# Nanobody variants against nuclear transport factor 2

Target, nuclear transport factor 2: MGSATRPAPESAWIDASCLTWEGQQFQGKAAIVEKLSSLPFQKIQHSITAQDHQPTPDSCIISMVVGQLKADEDPIMGFHQMFLLKNINDAWVCTNDMFRLALHNFG

Starting nanobody, numbered sequentially along the chain: QLQLVESGGGLVQAGGSMRLSCAASGFTAIAEMGWHRQAPGKQRELVAKIDWEKTDYDDSVKGRFTISRDNTKNTVYLQMNSLKVEDTAVYYCAAAAFTDNRPGTYWGQGTQVTVSS

Modelled complex:
Amino acid sequence: MGSATRPAPESAWIDASCLTWEGQQFQGKAAIVEKLSSLPFQKIQHSITAQDHQPTPDSCIISMVVGQLKADEDPIMGFHQMFLLKNINDAWVCTNDMFRLALHNFG
Amino acid sequence: QLQLVESGGGLVQAGGSMRLSCAASGFTAIAEMGWHRQAPGKQRELVAKIDWEKTDYDDSVKGRFTISRDNTKNTVYLQMNSLKVEDTAVYYCAAAAFTDNRPGTYWGQGTQVTVSS
């Protein structure tokens, strides 16, 4: 199972990366890959509703993504994700990722 | 449209100076801009880069080249002083940036700099 909510297929995790998934933190490439591989979904489809991107110091882009996803035959769910991408030697890595399903209505 | 437009290249005598400019347009967010160069028969190499705060230079140009950025125009400059014949190359503007919901590295078409002895 790949990363279902990442907008940048070419970015990679590094040892300094941190993922927070539904409030639970995973530090380092190995832990993050293990967590994402353990998700109980065979197929994930997603649709981005909105996104914003800002440059930050040290050659990074911080991004906020709001969208919808469908995992297997489950009902469509909203999600919110924030991530920090860093450009290192012309390659993009994800150093921070915070992901939550939208469990409550906004608005 | 997405563009990185270089200007300022040309022919210059060794020991002289030249200033390159690169204007960026159409990007959602630009994390970093810089200059790379490719001499005949060599691989493209980083010359200088700048983000919102910091600059970085290849050792071969430190003290001679200065990169600067005008964020109000999304324009980056490379001031090249004390030019050497070895600086002869095509100079490419590059941007690490977000566009069309994707991060990427984007390149200009290049501008020739020729340093004559």

All structures and binding outcomes here are predicted by computation, and none is measured.

## The CDR2 and CDR3 contacts

The first mutant carries W52L in the binder's CDR2, where tryptophan rests against target P57. It is a better predicted binder than the starting design and becomes the reference, the design on which further mutants are built and against which they are judged. Leucine touches target P55 and T56 as well as P57, and binder F98 and P103 gain contact with target P9. The smaller side chain probably fits this stretch of strand more closely than the indole does.

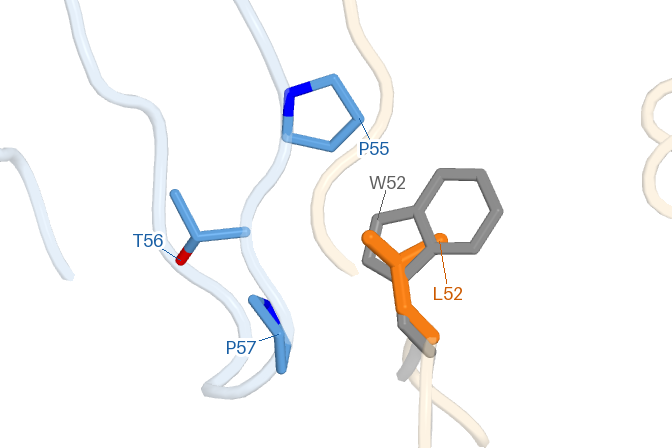
W52L is shown with target P55, T56 and P57, with the old side chain in gray, the new one in orange and target residues in blue. Each close-up shows one of several predicted models, with close polar atoms joined by dashes; a bond that most other predictions lack is treated as absent in the text.

F98L changes a CDR3 phenylalanine that contacts target P9, H53, I61 and L85. The mutant is more likely to bind, by the model, and L98 joins the reference. Leucine keeps only H53 and I61, while binder A29 trades target H53 for I61. The contacts alone do not explain the gain, though less bulk may let the neighboring loops settle more comfortably.

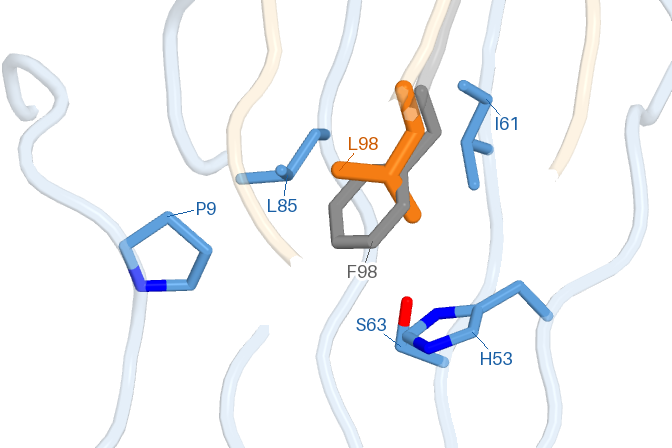
F98L is shown with target P9, H53, I61, S63 and L85.

P103G removes a CDR3 proline ring that lies against target P9, L85 and W92. The result is a poorer predicted binder, so proline stays. Glycine only grazes P9 and W92, and binder A31 loses contact with target C60. The likely cost is the loss of nonpolar surface over this patch, perhaps with added loop flexibility.

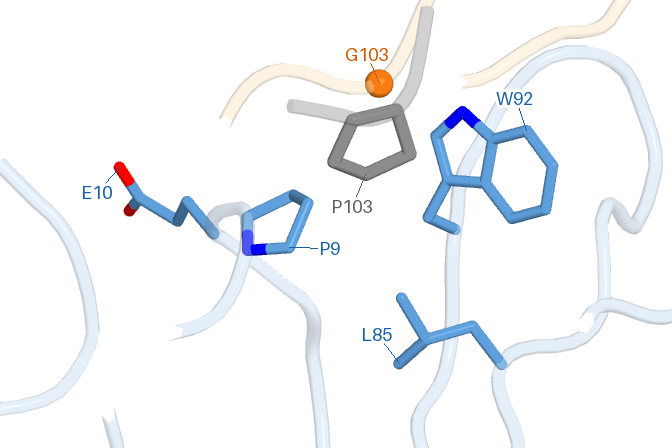
P103G is shown with target P9, E10, L85 and W92.

## CDR1 and CDR2 along target residues H53 to I61

A31Q alters a CDR1 alanine whose methyl group sits against target S59, C60 and I61. By the model, this mutant is far less likely to bind, and it is set aside. Glutamine retains those contacts and reaches target W92, but binder E32 loses its hydrogen bond and packing with S59. The longer side chain appears to crowd the site and displace its neighbor.

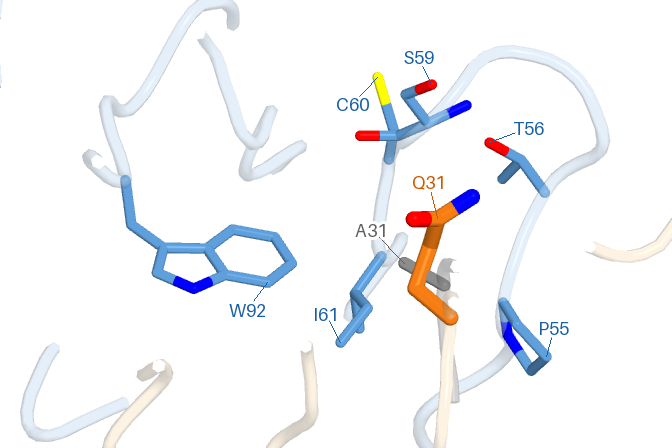
A31Q is shown with target S59, C60, I61, W92 and nearby residues.

T28S takes a methyl group from the CDR1 threonine that touches target H53. Predicted binding is essentially unchanged, and the reference keeps threonine. Serine still meets H53, as binder A29 now does too, while binder D51 loses its hydrogen bond to the backbone of target S59. The methyl group seems to contribute little.

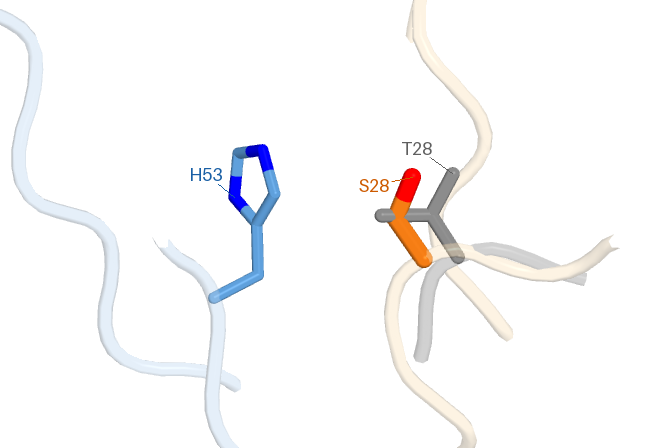
T28S is shown beside target H53.

E32Q neutralizes a CDR1 glutamate that lies against target S59 and hydrogen-bonds to it. The mutant is about as likely to bind as the reference, by the model, and is not adopted. Glutamine preserves the hydrogen bond without the packing, which suggests that the negative charge is dispensable here.

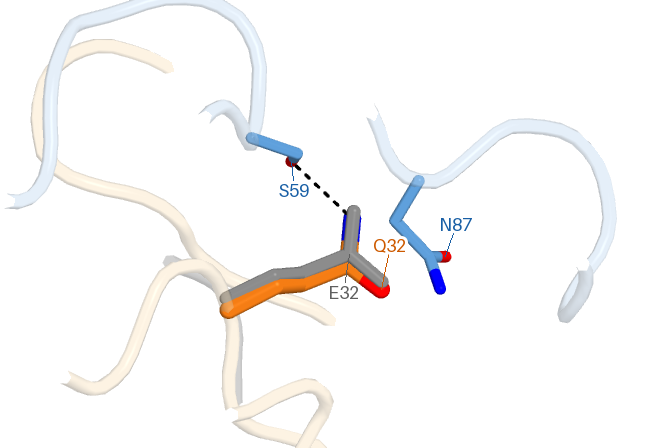
E32Q is shown with target S59 and N87.

L52T puts a small polar residue in place of the CDR2 leucine that spans target P55, T56 and P57. It yields a comparable predicted binder, and leucine is retained. Threonine touches P55 and T56 and forms a hydrogen bond to the T56 backbone, which may offset the lost contact with P57.

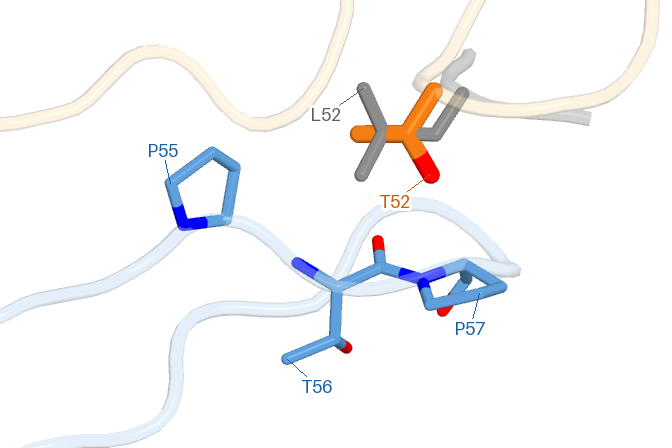
L52T is shown with target P55, T56 and P57.

A31I introduces a branched hydrocarbon where the CDR1 alanine meets target S59, C60 and I61. This is a far poorer predicted binder, and alanine stays. The model cannot place the mutant reliably on the target, so its contacts are unknown. Since polar glutamine and nonpolar isoleucine both fare badly, size is a likelier cause than polarity.

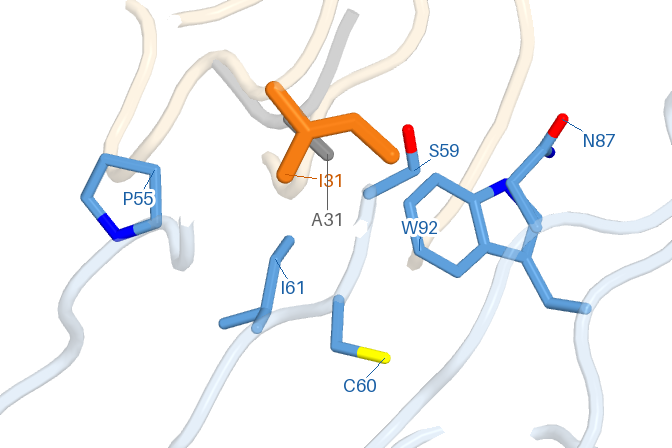
A31I is shown with target S59, C60, I61, W92 and nearby residues.

E32N substitutes a shorter, neutral amide for the CDR1 glutamate bonded to target S59. The model makes this mutant more likely to bind, and N32 enters the reference alongside L52 and L98. Asparagine keeps both the packing and the hydrogen bond with S59 and adds a hydrogen bond to target N87, while binder A31 exchanges target C60 for W92. Because glutamine brings no gain, the benefit probably comes from the shorter reach, which positions the amide between S59 and N87, more than from removing the charge.

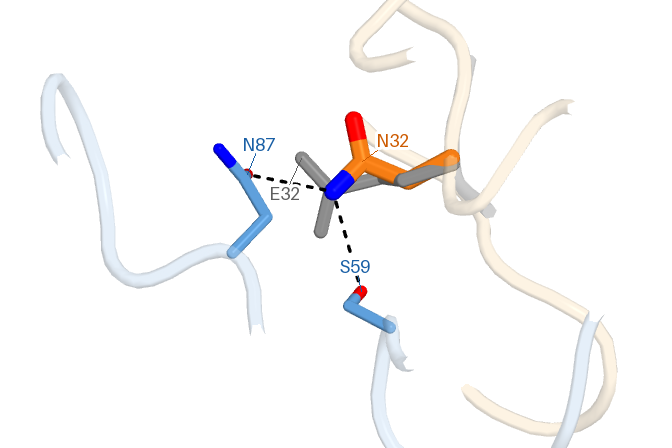
E32N is shown with target S59 and N87.

A31R places a long, positively charged side chain at the CDR1 alanine, which now touches target S59, I61 and W92. The mutant is far less likely to bind, by the model, and is dropped. No dependable arrangement of the complex emerges. Together with glutamine and isoleucine, arginine points to a space with room for little more than a methyl group.

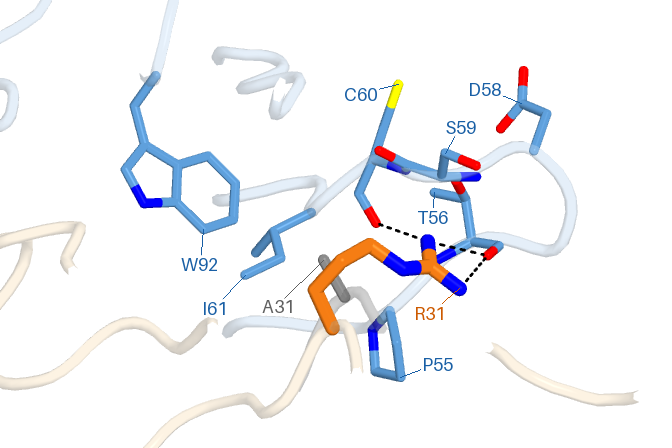
A31R is shown with target D58, S59, I61, W92 and nearby residues.

A29M lengthens another CDR1 alanine, this one in contact with target I61. A poorer predicted binder results, and the reference is unchanged. Methionine keeps I61 and extends to target H53, Q54 and P55, while binder D51 is no longer close to target D58. These contacts give no clear reason for the decline, although accommodating a long, flexible chain may cost more than the extra packing returns.

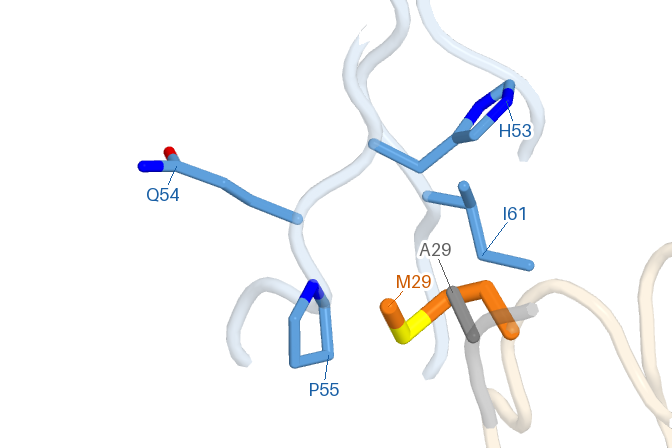
A29M is shown with target H53, Q54, P55 and I61.

## Around the target's D58–S59 loop and W92 patch

D51T replaces a CDR2 aspartate that rests against target S59 and hydrogen-bonds to its backbone and side chain, despite lying near the like-charged target D58. The mutant is a poorer predicted binder and is not kept. Threonine bonds to the backbone of target P57 instead. Binder K54 loses its salt bridge to D58, and packing is lost between binder N32 and target S59 and between binder L52 and target T56. The aspartate's hold on S59 seems to organize these surrounding contacts, outweighing any repulsion.

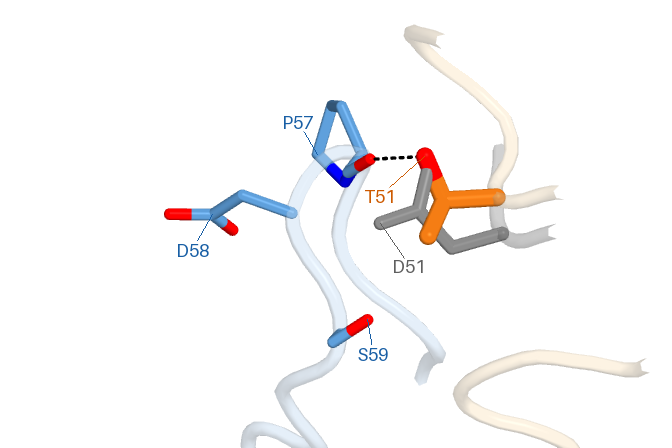
D51T is shown with target P57, D58 and S59.

P103L exchanges the CDR3 proline on target P9, L85 and W92 for leucine. Predicted binding stays about level, and proline remains in the reference. Leucine covers the same residues, although binder N101 loses its hydrogen bond to target Q51. Set beside the glycine result, this suggests that nonpolar coverage matters more here than the rigidity of the ring.

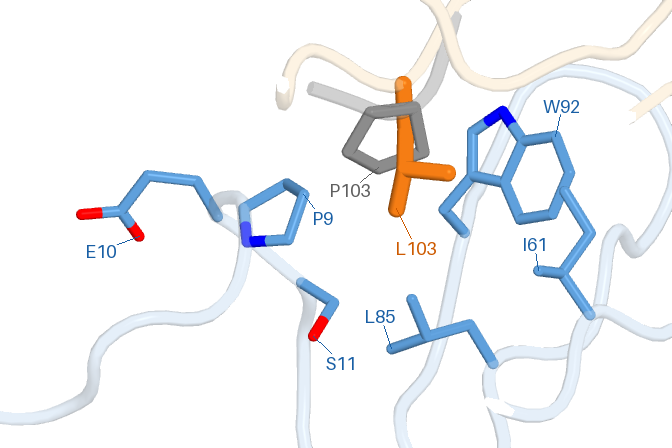
P103L is shown with target P9, L85, W92 and nearby residues.

D51H brings an imidazole ring to the CDR2 position where aspartate bonds to target S59. It gives a far poorer predicted binder, so aspartate is retained. Histidine makes only glancing contact with target P57 and S59, binder N32 loses its packing against S59, and the salt bridge from binder K54 to target D58 disappears. The ring is probably too bulky to reproduce the carboxylate's hydrogen-bond geometry.

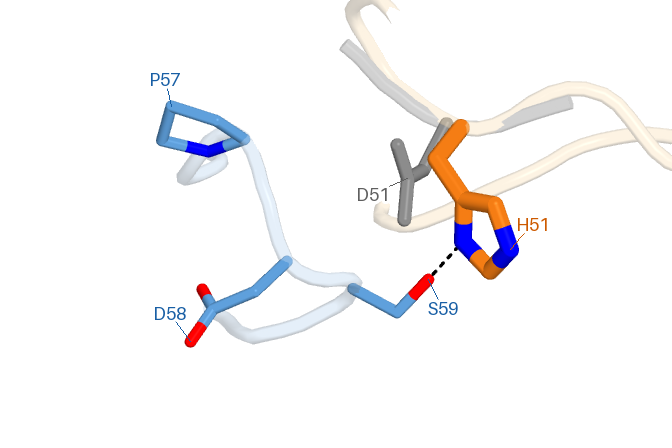
D51H is shown with target P57, D58 and S59.

L52V shortens the CDR2 leucine lying along target P55, T56 and P57. The model finds the mutant about equally likely to bind, and leucine stays. Valine touches the same residues, while binder D51 is no longer near target D58. Leucine, threonine and valine all reach P55 and T56, which may be their shared advantage over tryptophan.

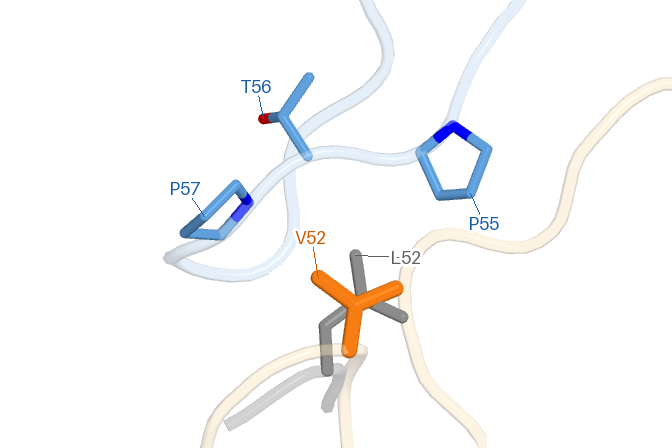
L52V is shown with target P55, T56 and P57.

D51N converts the CDR2 aspartate, bonded to target S59 and close to target D58, into a neutral amide of similar size. The mutant is less likely to bind, by the model, and is set aside. Asparagine keeps a hydrogen bond to the S59 side chain but not to its backbone, and binder E53 gains a main-chain hydrogen bond with target P57. As with threonine, binder N32 and L52 lose some packing and binder K54 loses its salt bridge. The site thus seems to favor a compact carboxylate, whose oxygens can both accept hydrogen bonds.

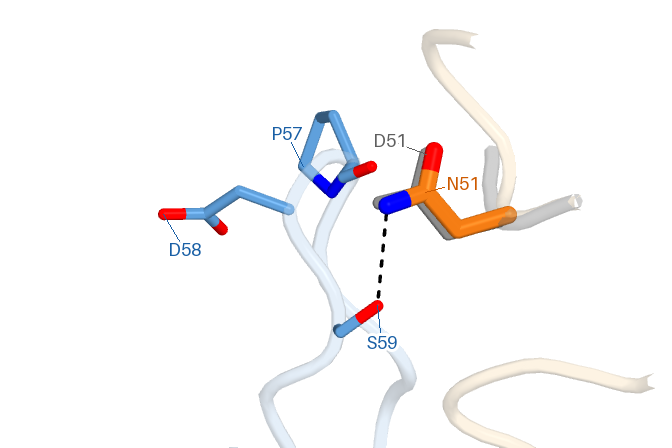
D51N is shown with target P57, D58 and S59.

## Positions near target P9 and P55

R102I changes a CDR3 arginine that only brushes target P9. The mutant is an equivalent predicted binder and is not carried forward. Isoleucine makes no consistent contact with the target, so this side chain probably has little role at the interface.

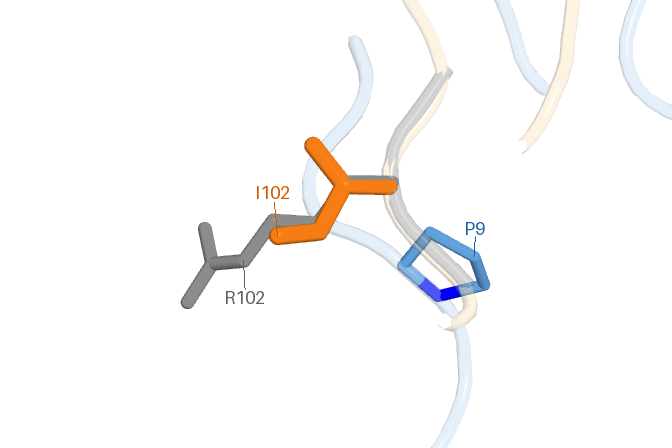
R102I is shown beside target P9.

I30E places a carboxylate at a CDR1 isoleucine that has only marginal contact with target P55. By the model, the mutant is far less likely to bind, and isoleucine stays. The prediction gives no trustworthy placement on the target, and the slight original contact does not explain so large a drop. Isoleucine may support the shape of CDR1 through packing within the nanobody, a role that a charged residue would fill poorly.

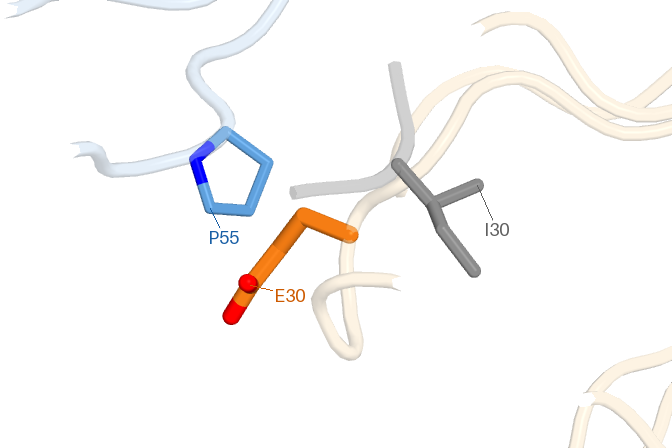
I30E is shown near target P55, with the mutant laid onto the pose of the reference.

## The complete interface

The best design overall is E32N/W52L/F98L, a far better predicted binder than the starting nanobody, and its interface is modelled with confidence.

Final sequence: QLQLVESGGGLVQAGGSMRLSCAASGFTAIANMGWHRQAPGKQRELVAKIDLEKTDYDDSVKGRFTISRDNTKNTVYLQMNSLKVEDTAVYYCAAAALTDNRPGTYWGQGTQVTVSS

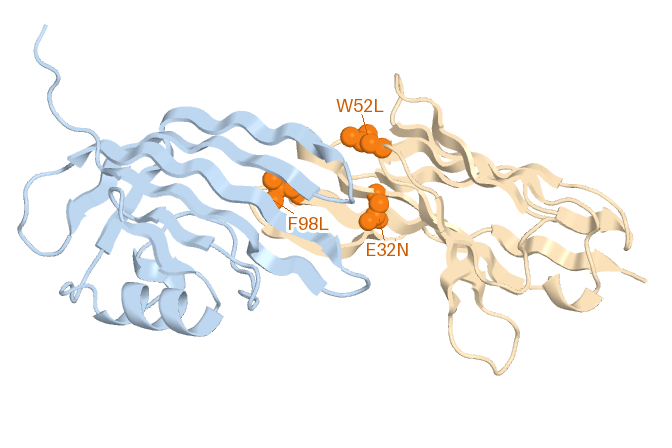
The whole final complex is shown with the target in pale blue, the binder in pale orange and the side chains of E32N/W52L/F98L as orange spheres.

The predictions favor a binder that holds the target's D58–S59 loop with short polar side chains. Aspartate is preferred at binder position 51, where it bonds to the backbone and side chain of S59, and asparagine at position 32, where it links S59 to target N87. Binder K54 pairs with D58. Elsewhere, binder N101 hydrogen-bonds to target Q51 and H53, the backbone of binder G104 bonds to target W92, and binder A96 touches target N87 and W92, although no mutant tests positions 54, 96, 101 or 104 directly.

Around the polar contacts, the model prefers side chains of moderate size. Binder position 52 accepts leucine, valine or threonine along target P55 and T56, and position 98 favors leucine against target H53 and I61. Position 103 takes proline or leucine over target P9, L85 and W92. In CDR1, alanine is favored at position 29 and especially at 31, with isoleucine retained at 30, while positions 28 and, in CDR3, 102 tolerate the changes tried.

The predictions argue against enlarging binder A29 or A31, placing an acidic residue at position 30, reducing position 103 to glycine, or keeping the starting aromatic rings at 52 and 98. They also argue against replacing binder D51 merely because it lies near a like charge on the target.